Interviewer: The target is a DUF1795 domain-containing protein from an unclassified Pseudomonas, possibly just one domain of it: MSLYRVNELALELPAEDYQDSSLNVLRFAALGTSLIISRSPLPAGGTLQATFLEQLNRLKGQVQGFQASEPQAVSIDGVPALEVRSHFSQNGNQVWQYQAALVVPHRAQLLALSYVKNQPLGDAEAAHWAQLKQSAQFF

The starting design is a 91-residue minibinder: NNDESAAEARERFEAFKEALPELQAAIARAEREGASEEKLKRLRENRANLAFIIWFVAVLFAVNEDSGADIVQVMSKFKEDLKEIIREIRQ

Folding the sequences together gives this model.
Amino acid sequence: MSLYRVNELALELPAEDYQDSSLNVLRFAALGTSLIISRSPLPAGGTLQATFLEQLNRLKGQVQGFQASEPQAVSIDGVPALEVRSHFSQNGNQVWQYQAALVVPHRAQLLALSYVKNQPLGDAEAAHWAQLKQSAQFF
Amino acid sequence: NNDESAAEARERFEAFKEALPELQAAIARAEREGASEEKLKRLRENRANLAFIIWFVAVLFAVNEDSGADIVQVMSKFKEDLKEIIREIRQ
């Protein structure tokens, strides 16, 4: 038995009796940014780096003007993660983002955090993204 | 028909999200039943693409404050991908 937690409640569920396909979207009106938390399975035999780079490659193939920083190794609540800062356009819509991914311990699950805006990311957005990462706690 | 409304496009996005656990279940069944490596590779590629599409659409929804039209255009881009994923789930 393990706790499955959402914002409003926690349930005791048998481990491995469910698959979590939830997507979390938070909007921050003051900065005009959003945080997207997404989940996907880690492929059998896959690594964080290989899976993350493959996802960036899919993105590059789908959009115009894709640019990304070199992936940086970071730590989120003690869990190794990879992070990029990226920009692309889609049908005239501009996307600027910080994007981090990690493997959730003991779950064979890739967790991705995408902090996005439709305008360039400045110091306020960088500070907020840093605060979000520093506040993270896995359970 | 490419004249999908914004409401229909949002329903299509929900269908993408619902398809992910179904595809995971289909892969698990295929593994237990000893499906060919070609079928497993195809199913796993579809899973990776579906996860990407869900994330990509969510990003585009988040950055586009205005328009059901942008949602329709985004969802029309992935219409064939959804059809392929559903076919693979049902095999």

Where do they meet?

Designer: The binder's second helix lies across target strands bearing Ile36, Val95 and Val116, and against a target helix bearing Arg58 and Leu59. Its first and third helices touch the edges. All structures and outcomes here are predictions, and real binding may differ.

Interviewer: Take A51G+A58D. Binder Ala51 grazes target Ser40, and Ala58 rests against Leu23 and Ile36.

Designer: The variant ranks far worse, with no reliable bound arrangement. Aspartate may bury a charge against hydrophobic residues, and glycine may loosen the helix, but the effects can't be separated.

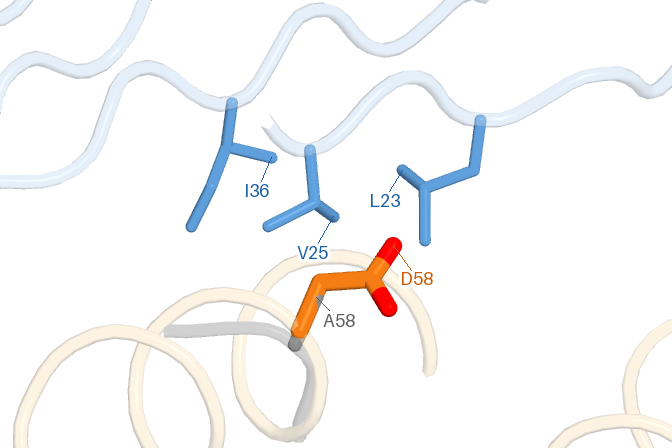
A58D overlaid on the earlier pose near Leu23, Val25 and Ile36, with the old side chain gray, the new orange and target residues blue. The close-ups each come from a single predicted structure, whose polar contacts are dashed; the discussion ignores those that don't recur across predictions.

Interviewer: What about Q24N? Gln24, in the first helix, touches target Gln19 and Pro41.

Designer: The ranking holds level. Asparagine hydrogen-bonds to Gln19 but loses Pro41, perhaps an even trade.

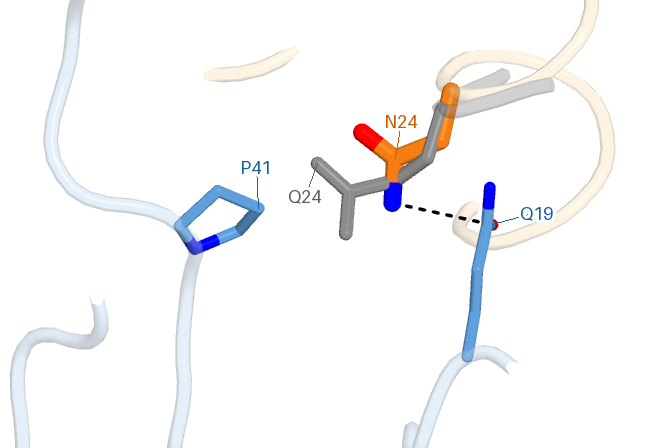
Q24N with target Gln19 and Pro41.

Interviewer: And S67K, at a loop position with no consistent target contact?

Designer: Computed binding is essentially unchanged. Lysine only brushes target Asn93, probably too lightly to matter.

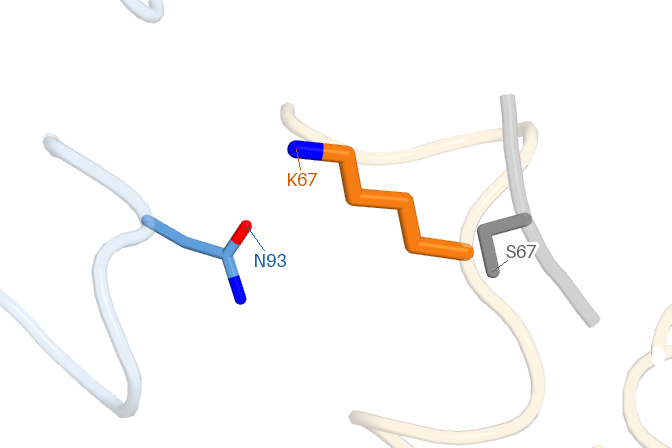
S67K with target Asn93.

Interviewer: Q73A shortens a third-helix residue that leans on target Asn91.

Designer: It ranks about the same. Alanine hardly reaches Asn91, so that contact seems dispensable here.

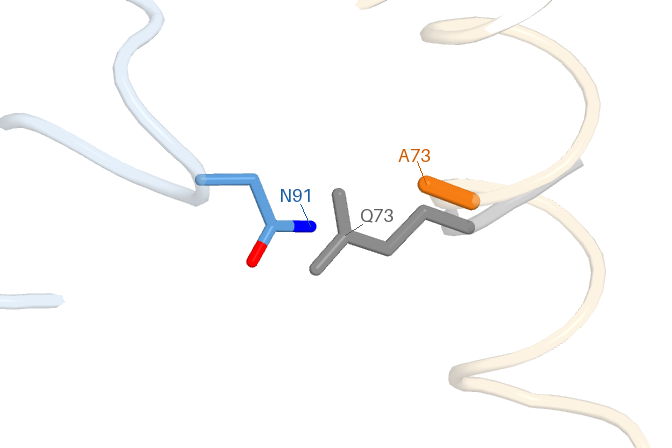
Q73A with target Asn91.

Interviewer: What of V63F? Binder Val63 sits among target Val95, Val116, Lys117 and Asn118, with a backbone hydrogen bond to Asn118.

Designer: The modelled interface deteriorates sharply, and no dependable pose emerges. The pocket probably fits valine too closely to admit an aromatic ring.

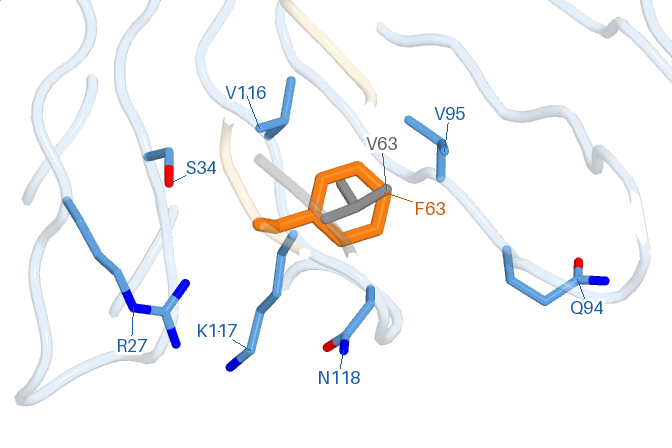
V63F with target residues including Val95, Val116, Lys117 and Asn118.

Interviewer: F52Y adds a hydroxyl to a ring lying against target Arg58, Leu59 and Gln62.

Designer: That ranks lower. Tyrosine keeps those neighbours, but binder Glu45 loses its salt bridge to Arg58, among other shifts. The hydroxyl may be awkward to accommodate against the target helix.

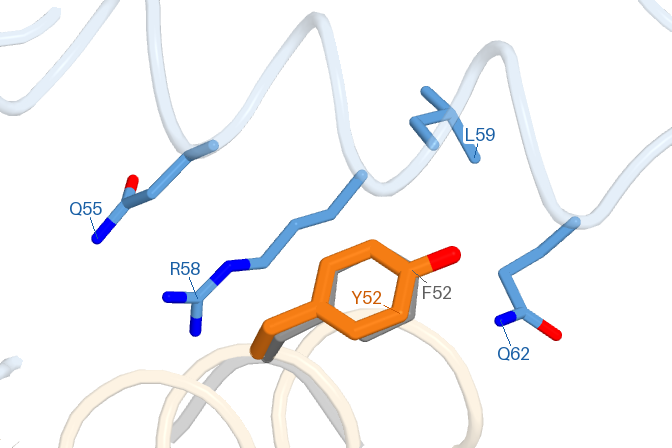
F52Y with target Gln55, Arg58, Leu59 and Gln62.

Interviewer: Q24N+Q73E alters the residues touching target Gln19 and Pro41 on one side and Asn91 on the other.

Designer: The ranking hardly moves. Asn24 retains Gln19, while Glu73 only skims Asn91. Binder Val74 and Phe78 pick up target Gln90 and Gln62, without evident benefit.

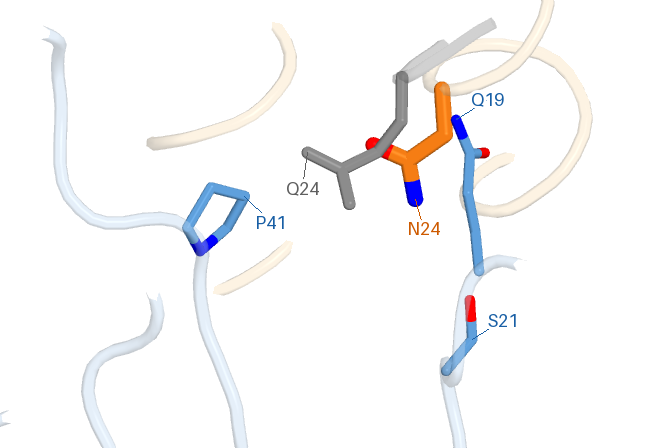
Q24N with target Gln19, Ser21 and Pro41.

Interviewer: How does L60R fare? Leu60, in the second helix, contacts target Gln90.

Designer: It is predicted to weaken binding greatly, and the binder finds no convincing placement. A long, charged side chain probably fits poorly near target Phe88 and Val95.

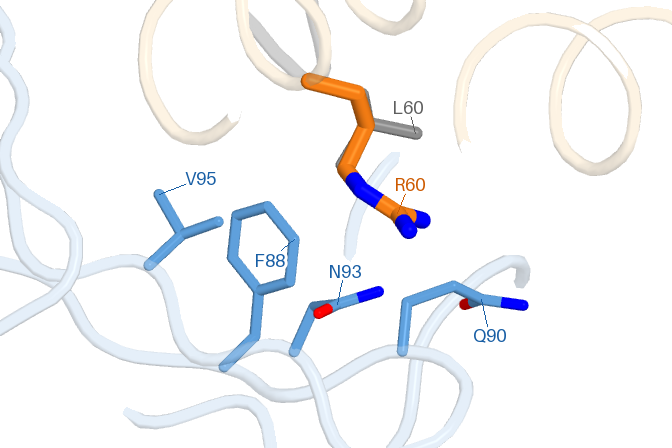
L60R with target Phe88, Gln90, Asn93 and Val95.

Interviewer: Consider A51L+N64M. Ala51 has only glancing contact with target Ser40, as does the loop residue Asn64 with target Asn93.

Designer: The modelled interface improves, and this becomes the incumbent. Leu51 now nestles against Ser40, and Met64 against Asn93. Larger nonpolar side chains plausibly fill spare room, though neither edit can take the credit alone.

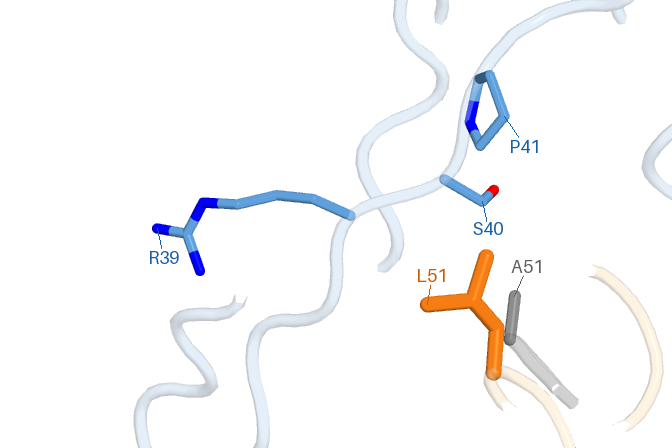
A51L with target Arg39, Ser40 and Pro41.

Interviewer: On that background, D3E+E37P changes first- and second-helix residues that stay clear of the target.

Designer: It ranks level with the incumbent. Neither replacement engages the target, which likely explains the indifference.

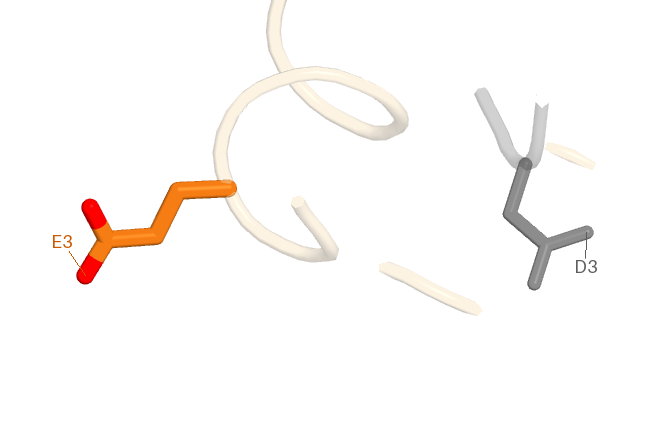
D3E with the old binder overlaid on the new pose and no target residue close enough to draw.

Interviewer: And E37P+Q73E? Glu37 has no steady partner, and Gln73 now just brushes target Asn91.

Designer: Computed binding stays about where it was. Pro37 remains out of contact, and Glu73 settles against Asn91, apparently contributing little.

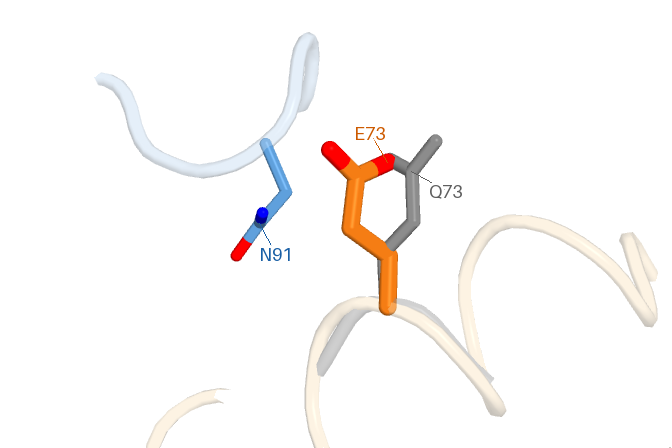
Q73E with target Asn91.

Interviewer: I54M replaces a second-helix residue resting on target Leu23.

Designer: There is no clear change in rank. Methionine covers Leu23 too, so either hydrophobic side chain seems to serve.

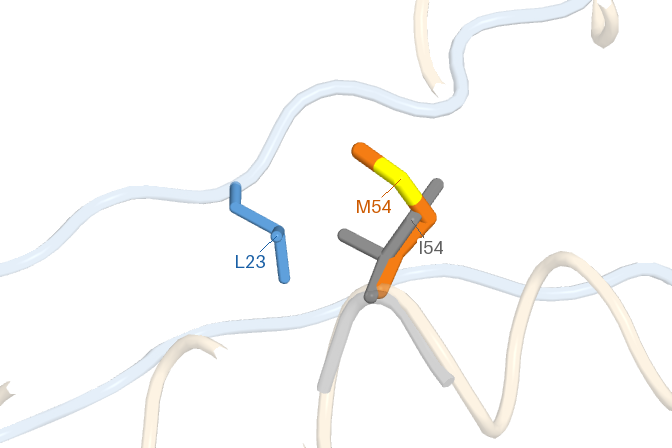
I54M with target Leu23.

Interviewer: What about A25E, where the first helix grazes target Gln19?

Designer: The variant ranks alongside the incumbent. Glutamate makes no lasting contact and presumably faces solvent.

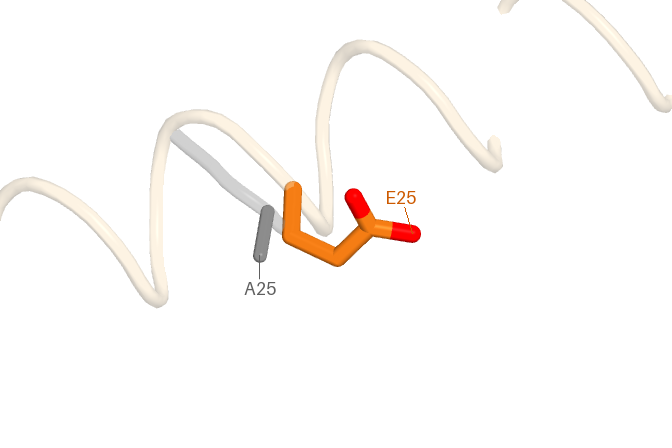
A25E, with no target residue close enough to draw.

Interviewer: Take A58D+K77I. Binder Ala58 now lightly touches target Leu23 and Ile36, and Lys77 hydrogen-bonds to target Gln62.

Designer: Computed binding goes down steeply, leaving no trustworthy pose. Both variants containing A58D fare this way, which casts suspicion on charge beside that hydrophobic patch, although the edit never appears alone.

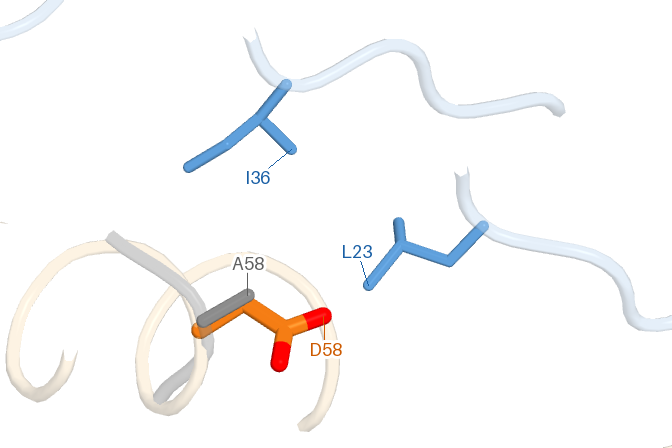
A58D overlaid on the earlier pose, with target Leu23 and Ile36.

Interviewer: In L20V+R47Q, binder Leu20 starts against target Ser21, and Arg47 against Pro41.

Designer: The ranking is much the same. Both replacements keep their partners, suggesting that these contacts need neither leucine's length nor arginine's charge.

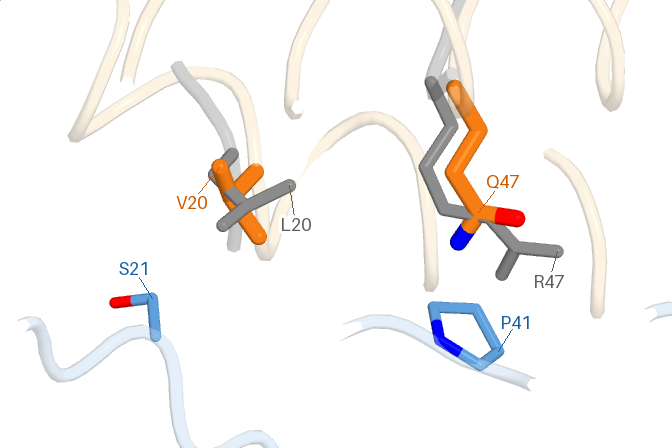
R47Q and L20V with target Ser21 and Pro41.

Interviewer: G68P changes a glycine at the start of the third helix, with no regular target contact.

Designer: It ranks far higher and becomes the incumbent. Proline doesn't engage the target either, but its neighbours shift. Binder Gln73 hydrogen-bonds to Asn91, Val74 meets Gln90 and Phe78 meets Gln62, while Val59, Leu60 and Lys77 each lose a contact. Proline restricts the backbone and often suits a helix's first turn, so it may hold this helix in place. Similar contacts appeared with Q24N+Q73E without a gain, so they are unlikely to be the whole explanation.

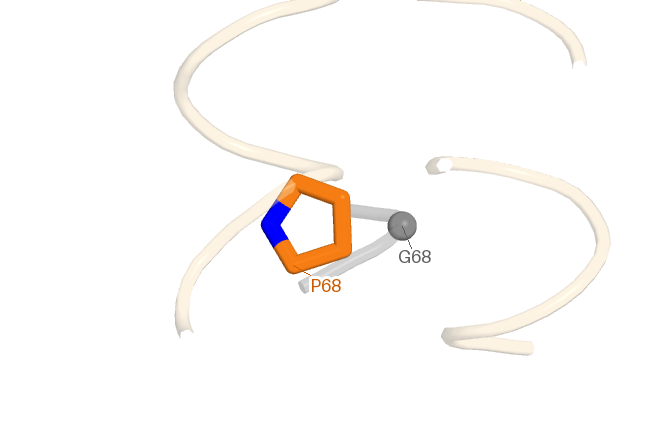
G68P, with no target residue close enough to draw.

Interviewer: What does A48E do? Ala48, in the second helix, only just reaches target Arg58.

Designer: The modelled interface is no better or worse. Glutamate forms a salt bridge with Arg58 but also approaches target Glu54, so attraction and repulsion may cancel.

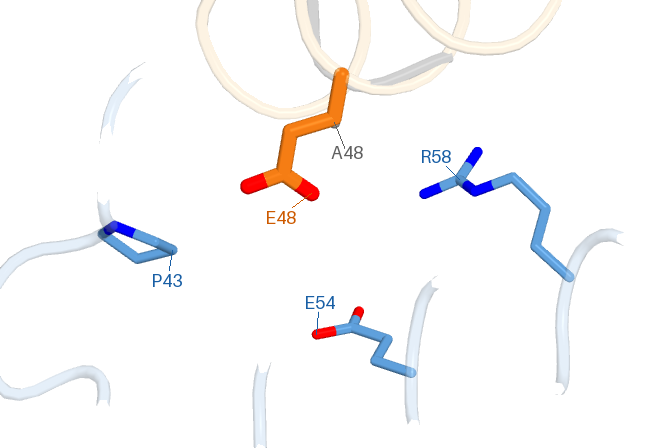
A48E with target Pro43, Glu54 and Arg58.

Interviewer: And the opposite charge, A48K, at that same alanine?

Designer: Again the rank is steady. Lysine pairs with Glu54, with the positive Arg58 nearby. This mixed, probably exposed patch seems to reward neither charge.

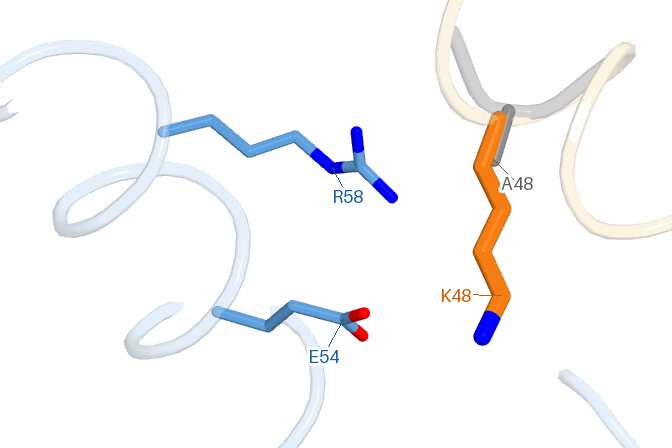
A48K with target Glu54 and Arg58.

Interviewer: N49T edits the adjacent binder residue, which also skims target Arg58.

Designer: It is predicted to weaken binding substantially. Threonine hydrogen-bonds to Arg58, yet the contacts gained with G68P vanish and the earlier ones return. Its branched side chain may disturb how the helices sit, though the local contact doesn't explain the drop.

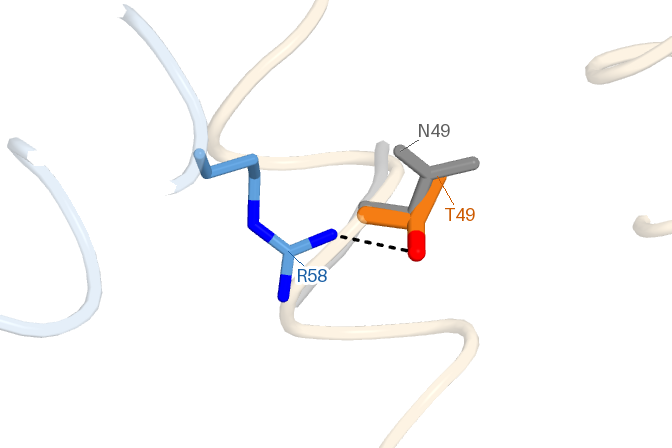
N49T with target Arg58.

Interviewer: Which design comes out best overall?

Designer: The one carrying A51L+N64M+G68P, which ranks far better than the start and has a confidently predicted interface: NNDESAAEARERFEAFKEALPELQAAIARAEREGASEEKLKRLRENRANLLFIIWFVAVLFAVMEDSPADIVQVMSKFKEDLKEIIREIRQ

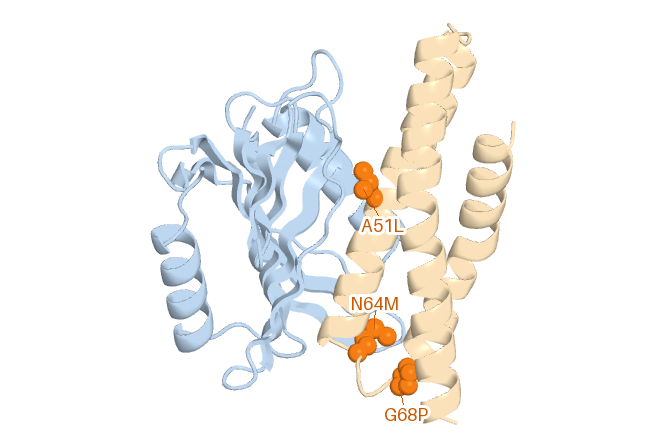
The final complex, with the target pale blue, the binder pale orange and side chains that differ from the start as orange spheres.

Interviewer: So what does this target want from a binder?

Designer: The predictions favor a hydrophobic face on the second helix. Binder Phe52, Trp55 and Phe56 gather around target Leu59, with Trp55 also hydrogen-bonding to Ser114. Val59 covers Ile36 and Val116, and compact Val63 fits beside Val95. Around that core, they favor the pairing of Leu51 and Met64, a proline at 68, and keeping Asn49. Polar contacts line the rim, including binder Glu45 with target Arg58 and Glu65 with Arg27.

They disfavor an aromatic ring at binder position 63, a hydroxyl on Phe52, arginine at 60, threonine at 49 and probably aspartate at 58. Peripheral positions such as 24, 48 and 73 tolerate the substitutions tried, but an extra hydrogen bond or salt bridge there brings no clear predicted gain.